Interviewer: The target is ferrous iron transport protein A from Fusicatenibacter: MLSLNETKAGEACTIKWMTGMPETMDYIRSCKVSEGKDVRVISRIFGGVIVSVENRRILISDDAARRIKV

The starting nanobody, numbered sequentially along its chain, is: QVQLQESGGGLVQPGGSLRLSCAASGRISSGYSTSWFRQAPGKEREFVAVAFSDGGRTFYADSVQGRFTVSRDDAKNTVYLQMNSLKPEDTAVYYCAILERHGDIYLFAYWGQGTQVTVSA

Computed backbone of the complex, before any changes:
């Protein structure tokens, strides 16, 4: 099992589960990042990961990305 | 609502340079974070660079590191991408984007229409 911050650029993943404070996870879900969604990892930068979900680009901090399992 | 307009694209020989501009207008808070992406024909739009509003932190894709530089002119609400040592693989439509911060994530919320950069002999 990997967290989202452990993925490589170019990988396609399906989100297995997400944990964290409800406020943080509500924001992430409002960006269409939720359990069962397919994501493509676009790039990794220092401190975060850029993903594509349903044609939206989102930069997710490493802290939040550790709490998203794929 | 924010509108973005890229400019400065064109045809250039390998080894040449171009400077792209991204002018932002509309309801923008001062100190916005910006990014550049590019899309070659038949490929997914890929990350080029991001410049965060705080502290001037910038990050670049490995393929452009050392050749491309982001800068900004806050008085004009304009961001620049200086592209040096251009290669044929840099050929793409270049898009600028503005990031909206939501806690631990940034949404790439606003995008320009793109400007074509072509690098060929």
């Amino acid at each position: 099992m990997l967290s989202l911050n452990e993925t490589k650029a170019g990988e396609a993943c399906t989100i297995k589960w997400m944990t964290g404070m409800p406020e943080t996870m509500d924001y992430i879900r409002s960006c269409k990042v939720s359990e069962g969604k397919d994501v493509r990892v676009i790039s990794r930068i220092f401190g975060g990961v850029i993903v594509s979900v349903e044609n939206r680009r989102i930069l997710i901090s490493d802290d939040a990305a550790r709490r998203i399992k794929v | 609502q924010v509108q973005l307009q890229e400019s400065g694209g064109g045809l250039v020989q390998p080894g040449g340079s171009l400077r792209l501009s991204c002018a932002a207008s509309g309801r923008i808070s001062s100190g916005y974070s910006t990014s550049w992406f590019r899309q070659a024909p038949g490929k997914e739009r890929e990350f080029v660079a991001v410049a965060f509003s705080d502290g001037g932190r910038t990050f670049y894709a490995d393929s452009v590191q050392g050749r491309f530089t982001v800068s900004r002119d806050d008085a004009k609400n304009t961001v620049y991408l200086q592209m040096n040592s251009l290669k044929p693989e840099d050929t793409a439509v270049y898009y600028c984007a503005i990031l909206e911060r939501h806690g631990d994530i940034y949404l790439f919320a606003y995008w320009g229409q793109g400007t074509q950069v072509t690098v060929s002999a």

Every structure and binding outcome here is a prediction, with no measurement behind it.

Does the binder mutation F108W do anything to binding at all?

Designer: Yes, it is predicted to weaken it. In CDR3, the binder's F108 lies against target I50, R57, I58 and L59 and makes a backbone hydrogen bond with R57. Tryptophan keeps all of that, but the binder's framework F47 loses touch with target S43. The larger ring may nudge the neighboring surface out of place.

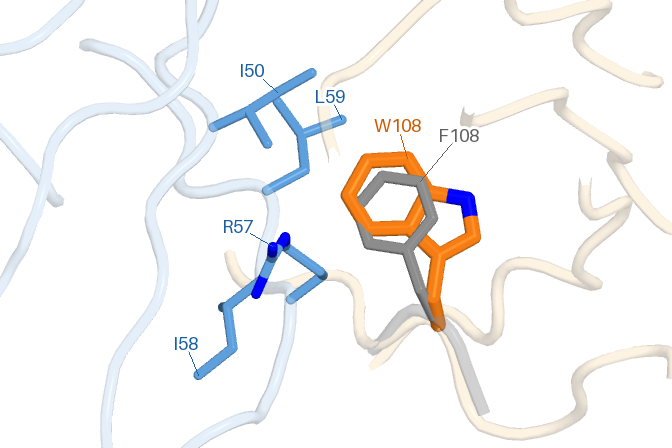
F108W beside target I50, R57, I58 and L59, with the old side chain gray, the new one orange and target residues blue. The close-ups each come from a single predicted structure, whose polar contacts are dashed; the discussion ignores those that don't recur across predictions.

Interviewer: Does the V50Q, L99T, L107I variant retain less affinity than the parent?

Designer: Yes, far less is predicted, and no reliable complex emerges. The binder's V50 in CDR2 only grazes target I45, while its L99 and L107 in CDR3 graze the target's R56 to L59 stretch. Polar residues at 50 and 99 may disturb the packing that supports the loops, but the three mutations can't be separated.

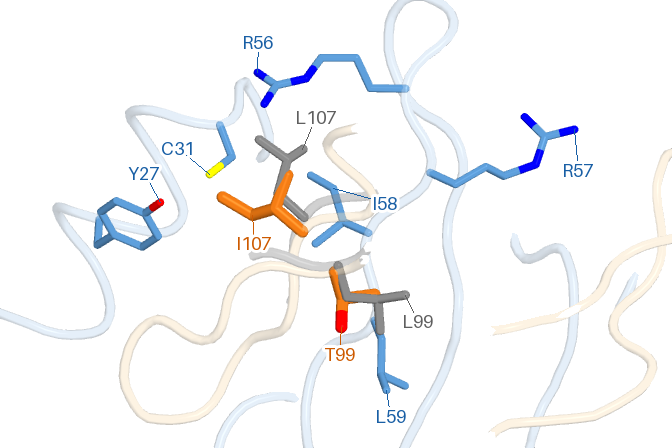
L107I and L99T near target Y27 and R56 to L59.

Interviewer: Tell me whether Y106W with F108W leaves binding better or worse than the parent's.

Designer: Worse, by prediction. In CDR3, W106 keeps the tyrosine's backbone hydrogen bond and contact with target L59, and also reaches target S61. However, the binder's F47 again leaves target S43, and its F52 leaves target I45. F108W is unfavorable alone, so it could account for the loss.

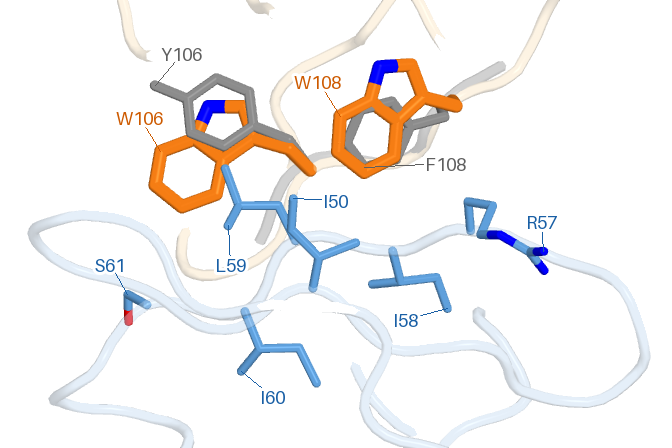
F108W and Y106W with target I50 and R57 to S61.

Interviewer: What's the likely effect of I105A, Y106R and L107R?

Designer: Likely no real change. Alanine at binder 105 still meets target Y27 and I28 but no longer reaches I58 or I60. The binder's R106 keeps the backbone bond to target L59, and its R107 rests on target I58, though near the like charge of target R56. Gains and losses may cancel, or the preserved backbone pairing may make these side chains forgiving.

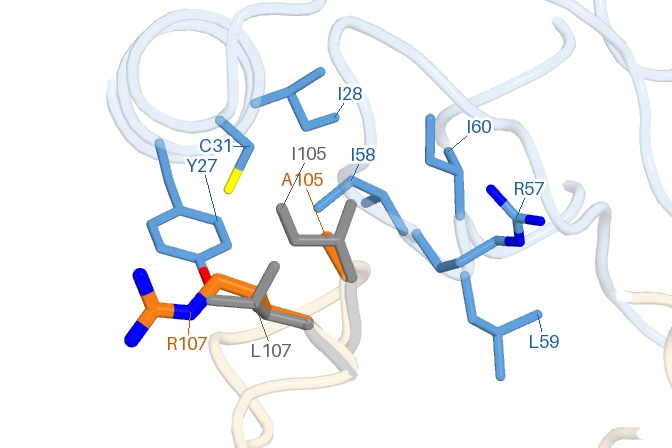
I105A and L107R among target Y27, I28 and R57 to I60.

Interviewer: Describe how the F52S, L99F, D104Y variant binds compared with the parent.

Designer: It is expected to bind much more weakly, and its placement is uncertain. Serine removes the CDR2 ring that covers target I45 and L59. Tyrosine adds bulk where the binder's D104 hydrogen-bonds through its backbone to target S61, and phenylalanine enlarges position 99. Lost hydrophobic cover and crowding are both plausible causes.

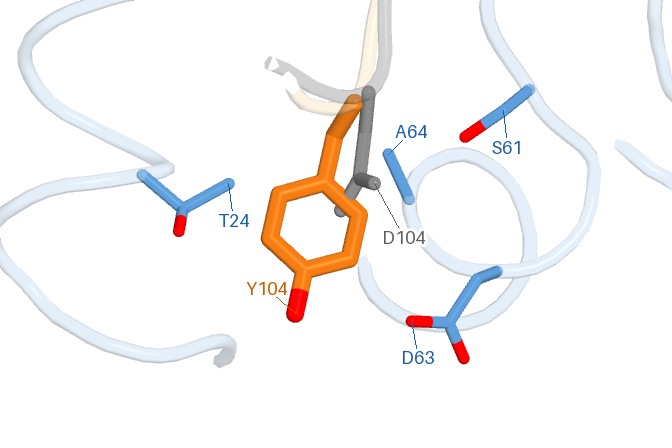
D104Y near target T24, S61, D63 and A64.

Interviewer: Does Y106W alone do anything to binding?

Designer: Yes, the prediction is that it strengthens it, so this design becomes the parent. The contacts with target L59 persist, while the binder's D104 settles against target S61 and away from the like-charged target D63. The broader ring may cover L59 better and seat the loop more comfortably. This also points to F108W as the liability in the earlier pair.

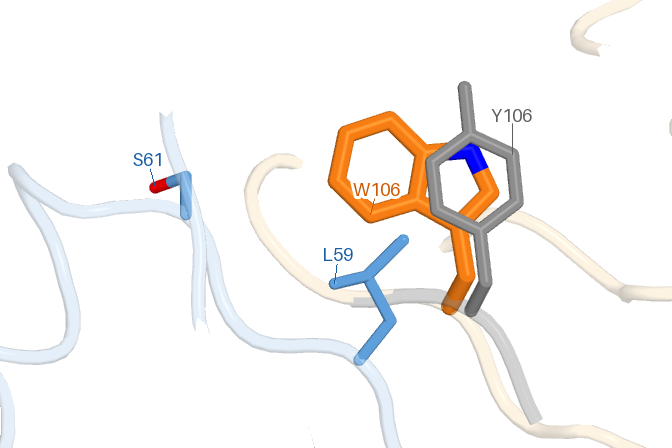
Y106W beside target L59 and S61.

Interviewer: Does the L99M, H102L variant retain less affinity than this parent?

Designer: Yes, it is predicted to retain less. Methionine skims target L59 just as leucine does. In CDR3, the parent's H102 both touches target Y27 and hydrogen-bonds to it, whereas leucine can only touch. The binder's D104 also drifts back toward target D63. Either polar change could contribute, though L99M isn't ruled out.

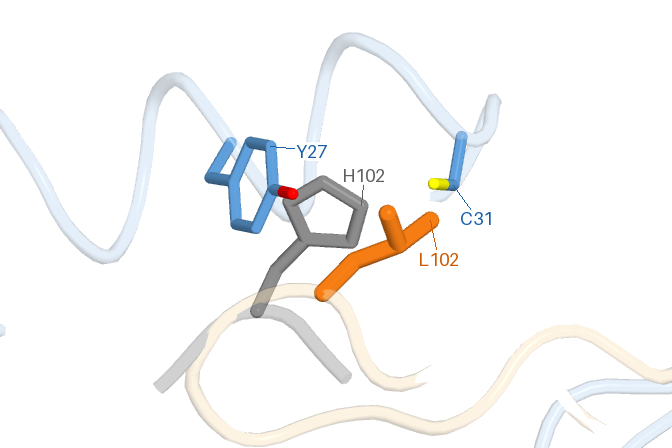
H102L near target Y27 and C31.

Interviewer: Is binding better or worse with L99V and W106L?

Designer: Worse, as modelled. The binder's V99 has no lasting target contact, while its L106 still pairs with target L59. Farther away, the binder's R45 loses its backbone hydrogen bond to target R57, and its F47 and F52 lose target S43 and I45. Shrinking both side chains may shift how the whole nanobody sits.

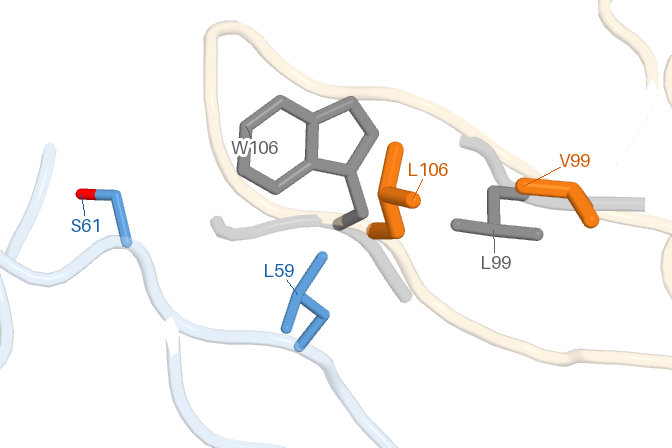
W106L and L99V near target L59 and S61.

Interviewer: What's the likely effect of I105M, L107F and F108W?

Designer: Likely a loss in binding. The binder's M105 trades target Y27 for T24 and A64, and its F107 moves from target R56 to Y27, I28 and I58. Its D104 gains a salt bridge with target R67, but its H102 loses the hydrogen bond to Y27. As in the other F108W designs, binder F47 leaves target S43. The new contacts apparently don't repay the losses.

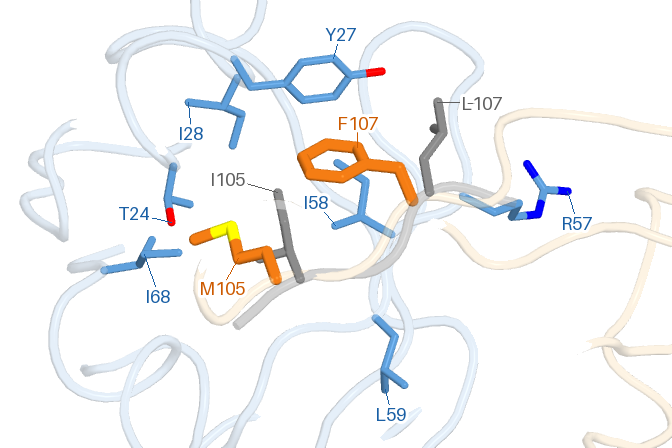
I105M and L107F among target T24, Y27, I28, I58 and I68.

Interviewer: Describe how the I105W, F108Q variant binds compared with the parent.

Designer: Far more weakly, according to the prediction, with no dependable binding arrangement. Tryptophan may be too large for the space binder I105 occupies among target Y27, I28 and I60. Glutamine, meanwhile, puts a polar group on the largely hydrophobic patch beneath binder F108. Either could be enough.

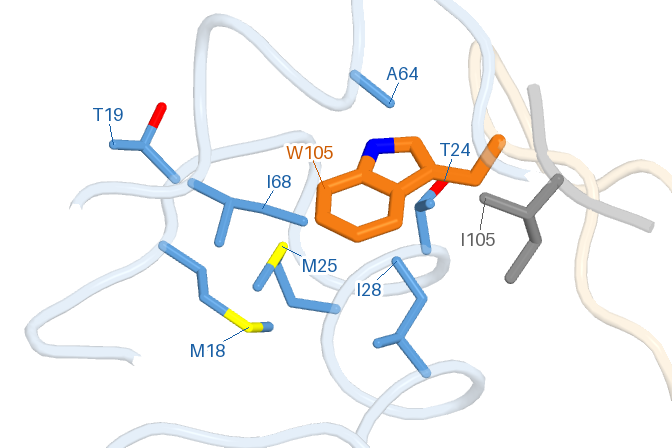
I105W among target M18, T24, M25, I28, A64 and I68.

Interviewer: Does W106M do anything to binding at all?

Designer: Yes, it weakens the computed binding. Methionine keeps the backbone bond and side-chain contact with target L59, but the binder's D104 again sits near target D63. The contacts explain little beyond that. A flexible chain may steady this part of the loop less well than a broad, rigid ring.

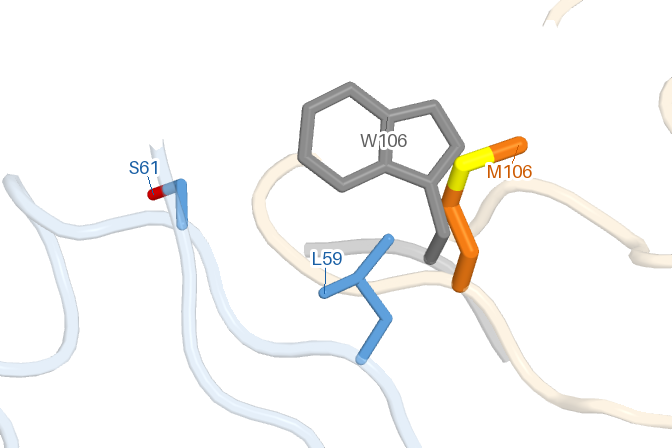
W106M beside target L59 and S61.

Interviewer: Does the L107P, F108D variant retain less affinity than the parent?

Designer: Yes, much less is expected, and the binder has no convincing placement. Proline replaces the leucine touching target R56 and constrains the backbone between binder 106 and 108, which pair with the target's strand. Aspartate might seem to suit target R57, but it would also bring a charge against target I50, I58 and L59.

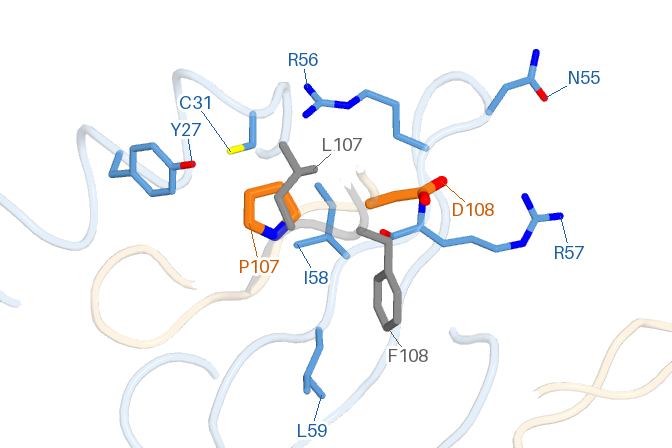
F108D and L107P along target N55 to L59.

Interviewer: Tell me whether D104N, I105Q and F108L leave binding better or worse.

Designer: Predicted binding is far worse, and the complex can't be modelled with confidence. Asparagine removes the charge beside target S61, glutamine brings a polar group toward target I28 and I60, and leucine removes the ring over target I50. I suspect the two hydrophobic sites most, but nothing here isolates them.

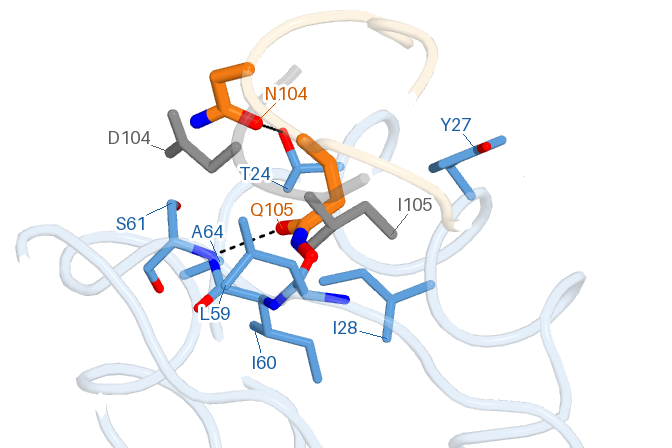
I105Q and D104N near target T24, Y27, I28, I60 and S61.

Interviewer: What's the likely effect of F59Q in the binder?

Designer: Likely no real change, so the parent stays. Like the phenylalanine, this CDR2 glutamine lies against target I45 and F46, and it adds a hydrogen bond to the F46 backbone. That bond may offset the smaller hydrophobic surface. An aromatic ring seems unnecessary here.

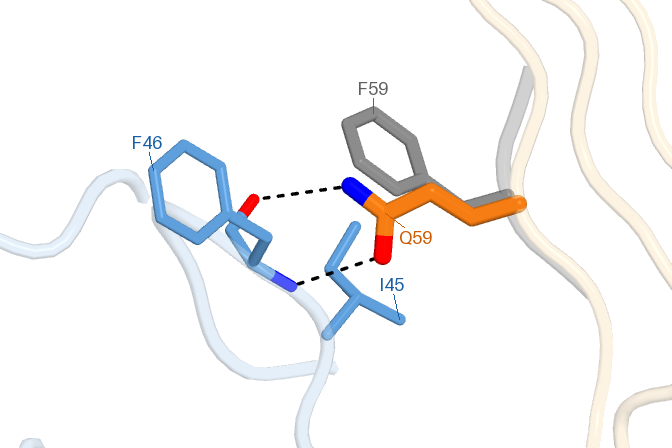
The binder's F59Q beside target I45 and F46.

Interviewer: Describe how the V50I, F59L, I105F variant binds compared with the parent.

Designer: It is predicted to bind more tightly, and all three mutations carry forward. The binder's F105 gives up target Y27 but keeps I28 and I60 and adds T24, M25, I58, A64 and I68. The binder's L59 still covers target I45 and F46, and its I50 only brushes target L59. Binder F37 gains target I50, while binder F52 loses target I45. Filling the hydrophobic pocket at 105 is an appealing explanation, though the mutations arrive together.

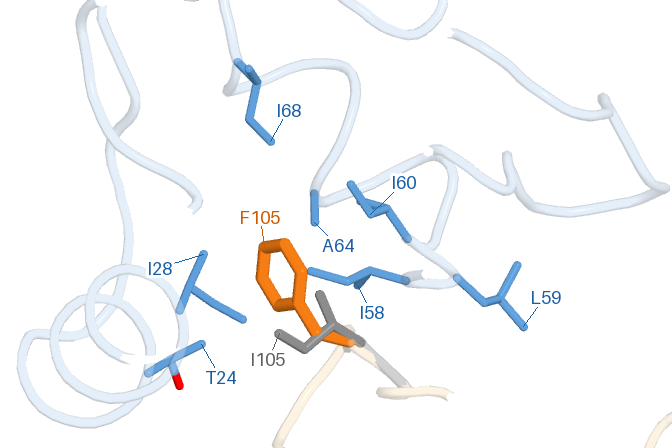
I105F among target T24, I28, I58, I60, A64 and I68.

Interviewer: Do L99F and F105K do anything to binding?

Designer: Yes, they weaken it greatly in the prediction, leaving no trustworthy structure of the complex. Lysine would carry a charge into the pocket lined by target M25, I28, I60 and I68, which is usually costly. Phenylalanine at 99, where leucine hardly meets the target, may also crowd the binder's own loops.

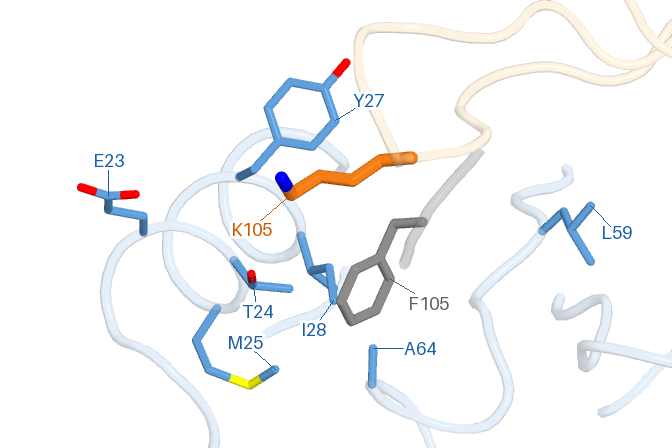
F105K near target E23, T24, M25, I28 and A64.

Interviewer: Does the variant with binder mutations L59I, H102D and F108M retain less affinity than the parent?

Designer: Yes, far less is computed, with no well-defined docking. Isoleucine changes the branching next to target I45 and F46, aspartate puts a charge by target Y27, and methionine replaces the ring over target I50 and L59. The blame can't be divided, although this continues the run of losses in designs that replace F108.

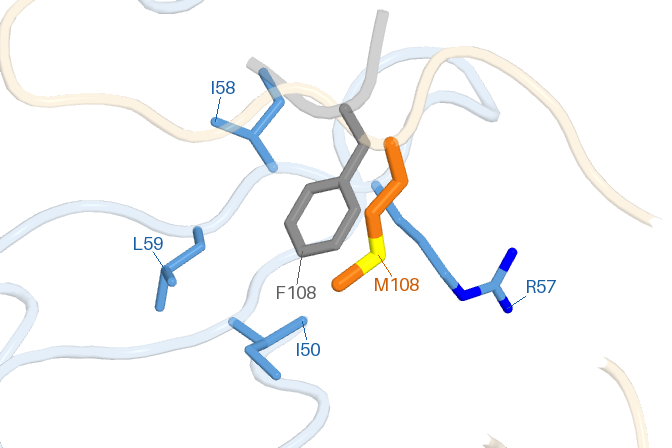
F108M beside target I50, R57, I58 and L59.

Interviewer: Do D104P and F105V leave binding better or worse?

Designer: Better, by prediction, and this becomes the parent. Proline gives up the salt bridge that D104 makes with target R67 in the preceding parent, but keeps the backbone bond to target S61 and nestles against T24 and A64. Valine withdraws from much of the pocket, touching target Y27, I28 and I58. Proline may hold the loop in its binding shape, though neither mutation is seen alone. Filling the pocket is evidently not required.

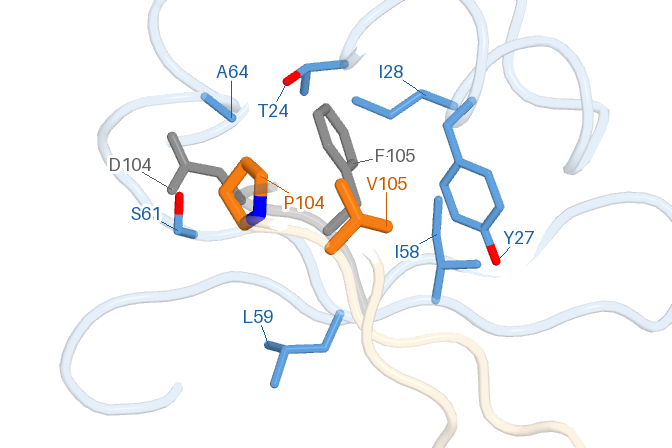
F105V and D104P among target T24, Y27, I28, I58, S61 and A64.

Interviewer: What's the likely effect of I50V in the binder?

Designer: Likely no real change, so isoleucine stays. It only skims target I45 and L59, and valine skims I45. This suggests that V50I contributes little to the earlier gain.

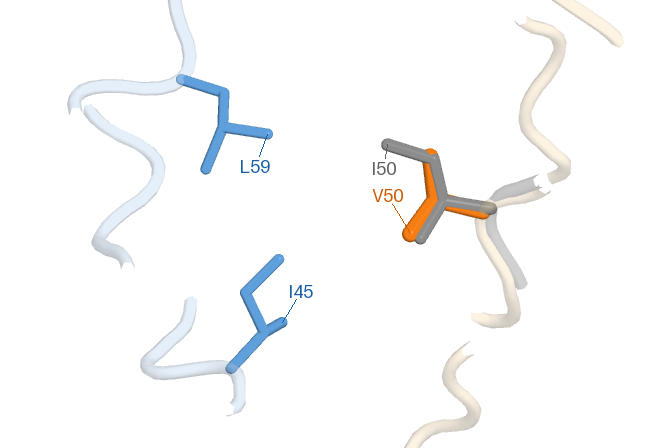
The binder's I50V near target I45 and L59.

Interviewer: Which design comes out best overall?

Designer: The one carrying V50I, F59L, D104P, I105V and Y106W relative to the start. It is predicted to bind far better than the starting nanobody, with a confidently modelled interface.

Its sequence is: QVQLQESGGGLVQPGGSLRLSCAASGRISSGYSTSWFRQAPGKEREFVAIAFSDGGRTLYADSVQGRFTVSRDDAKNTVYLQMNSLKPEDTAVYYCAILERHGPVWLFAYWGQGTQVTVSA

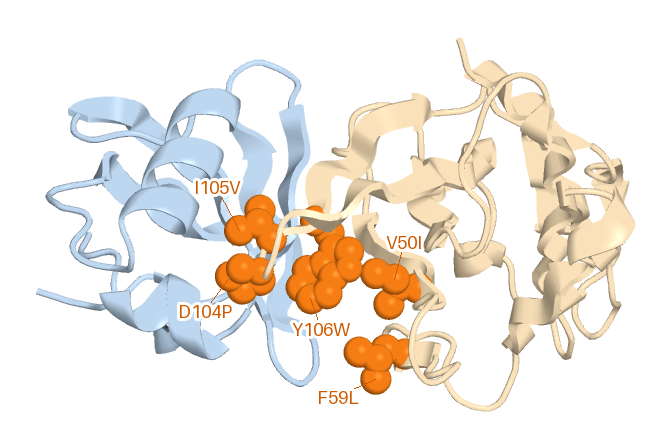
The whole final complex, with the target pale blue, the binder pale orange and side chains that differ from the start as orange spheres.

Interviewer: What does this target want from a binder?

Designer: The predictions favor a CDR3 that runs along the target's strand, with binder 104, 106 and 108 making backbone hydrogen bonds to target S61, L59 and R57. They prefer phenylalanine at 108 and tryptophan at 106. At 105 they favor a hydrophobic side chain facing target I28, and valine does well when paired with proline at 104.

Around that loop, the favored design keeps binder H102 on target Y27 and binder F52 on target L59. Its framework F37, F47 and W111 cover the target surface around I45, I50 and R57, while its R45 hydrogen-bonds to target R57 and its E44 forms a salt bridge with target R40. Binder 50 accepts valine or isoleucine, and binder 59 accepts phenylalanine, leucine or glutamine.

The predictions discourage replacing F108, even with tryptophan, or swapping W106 for an aliphatic side chain. Designs with a polar, charged or tryptophan residue at 105, or with any replacement for L99, also fare poorly, though always alongside other mutations.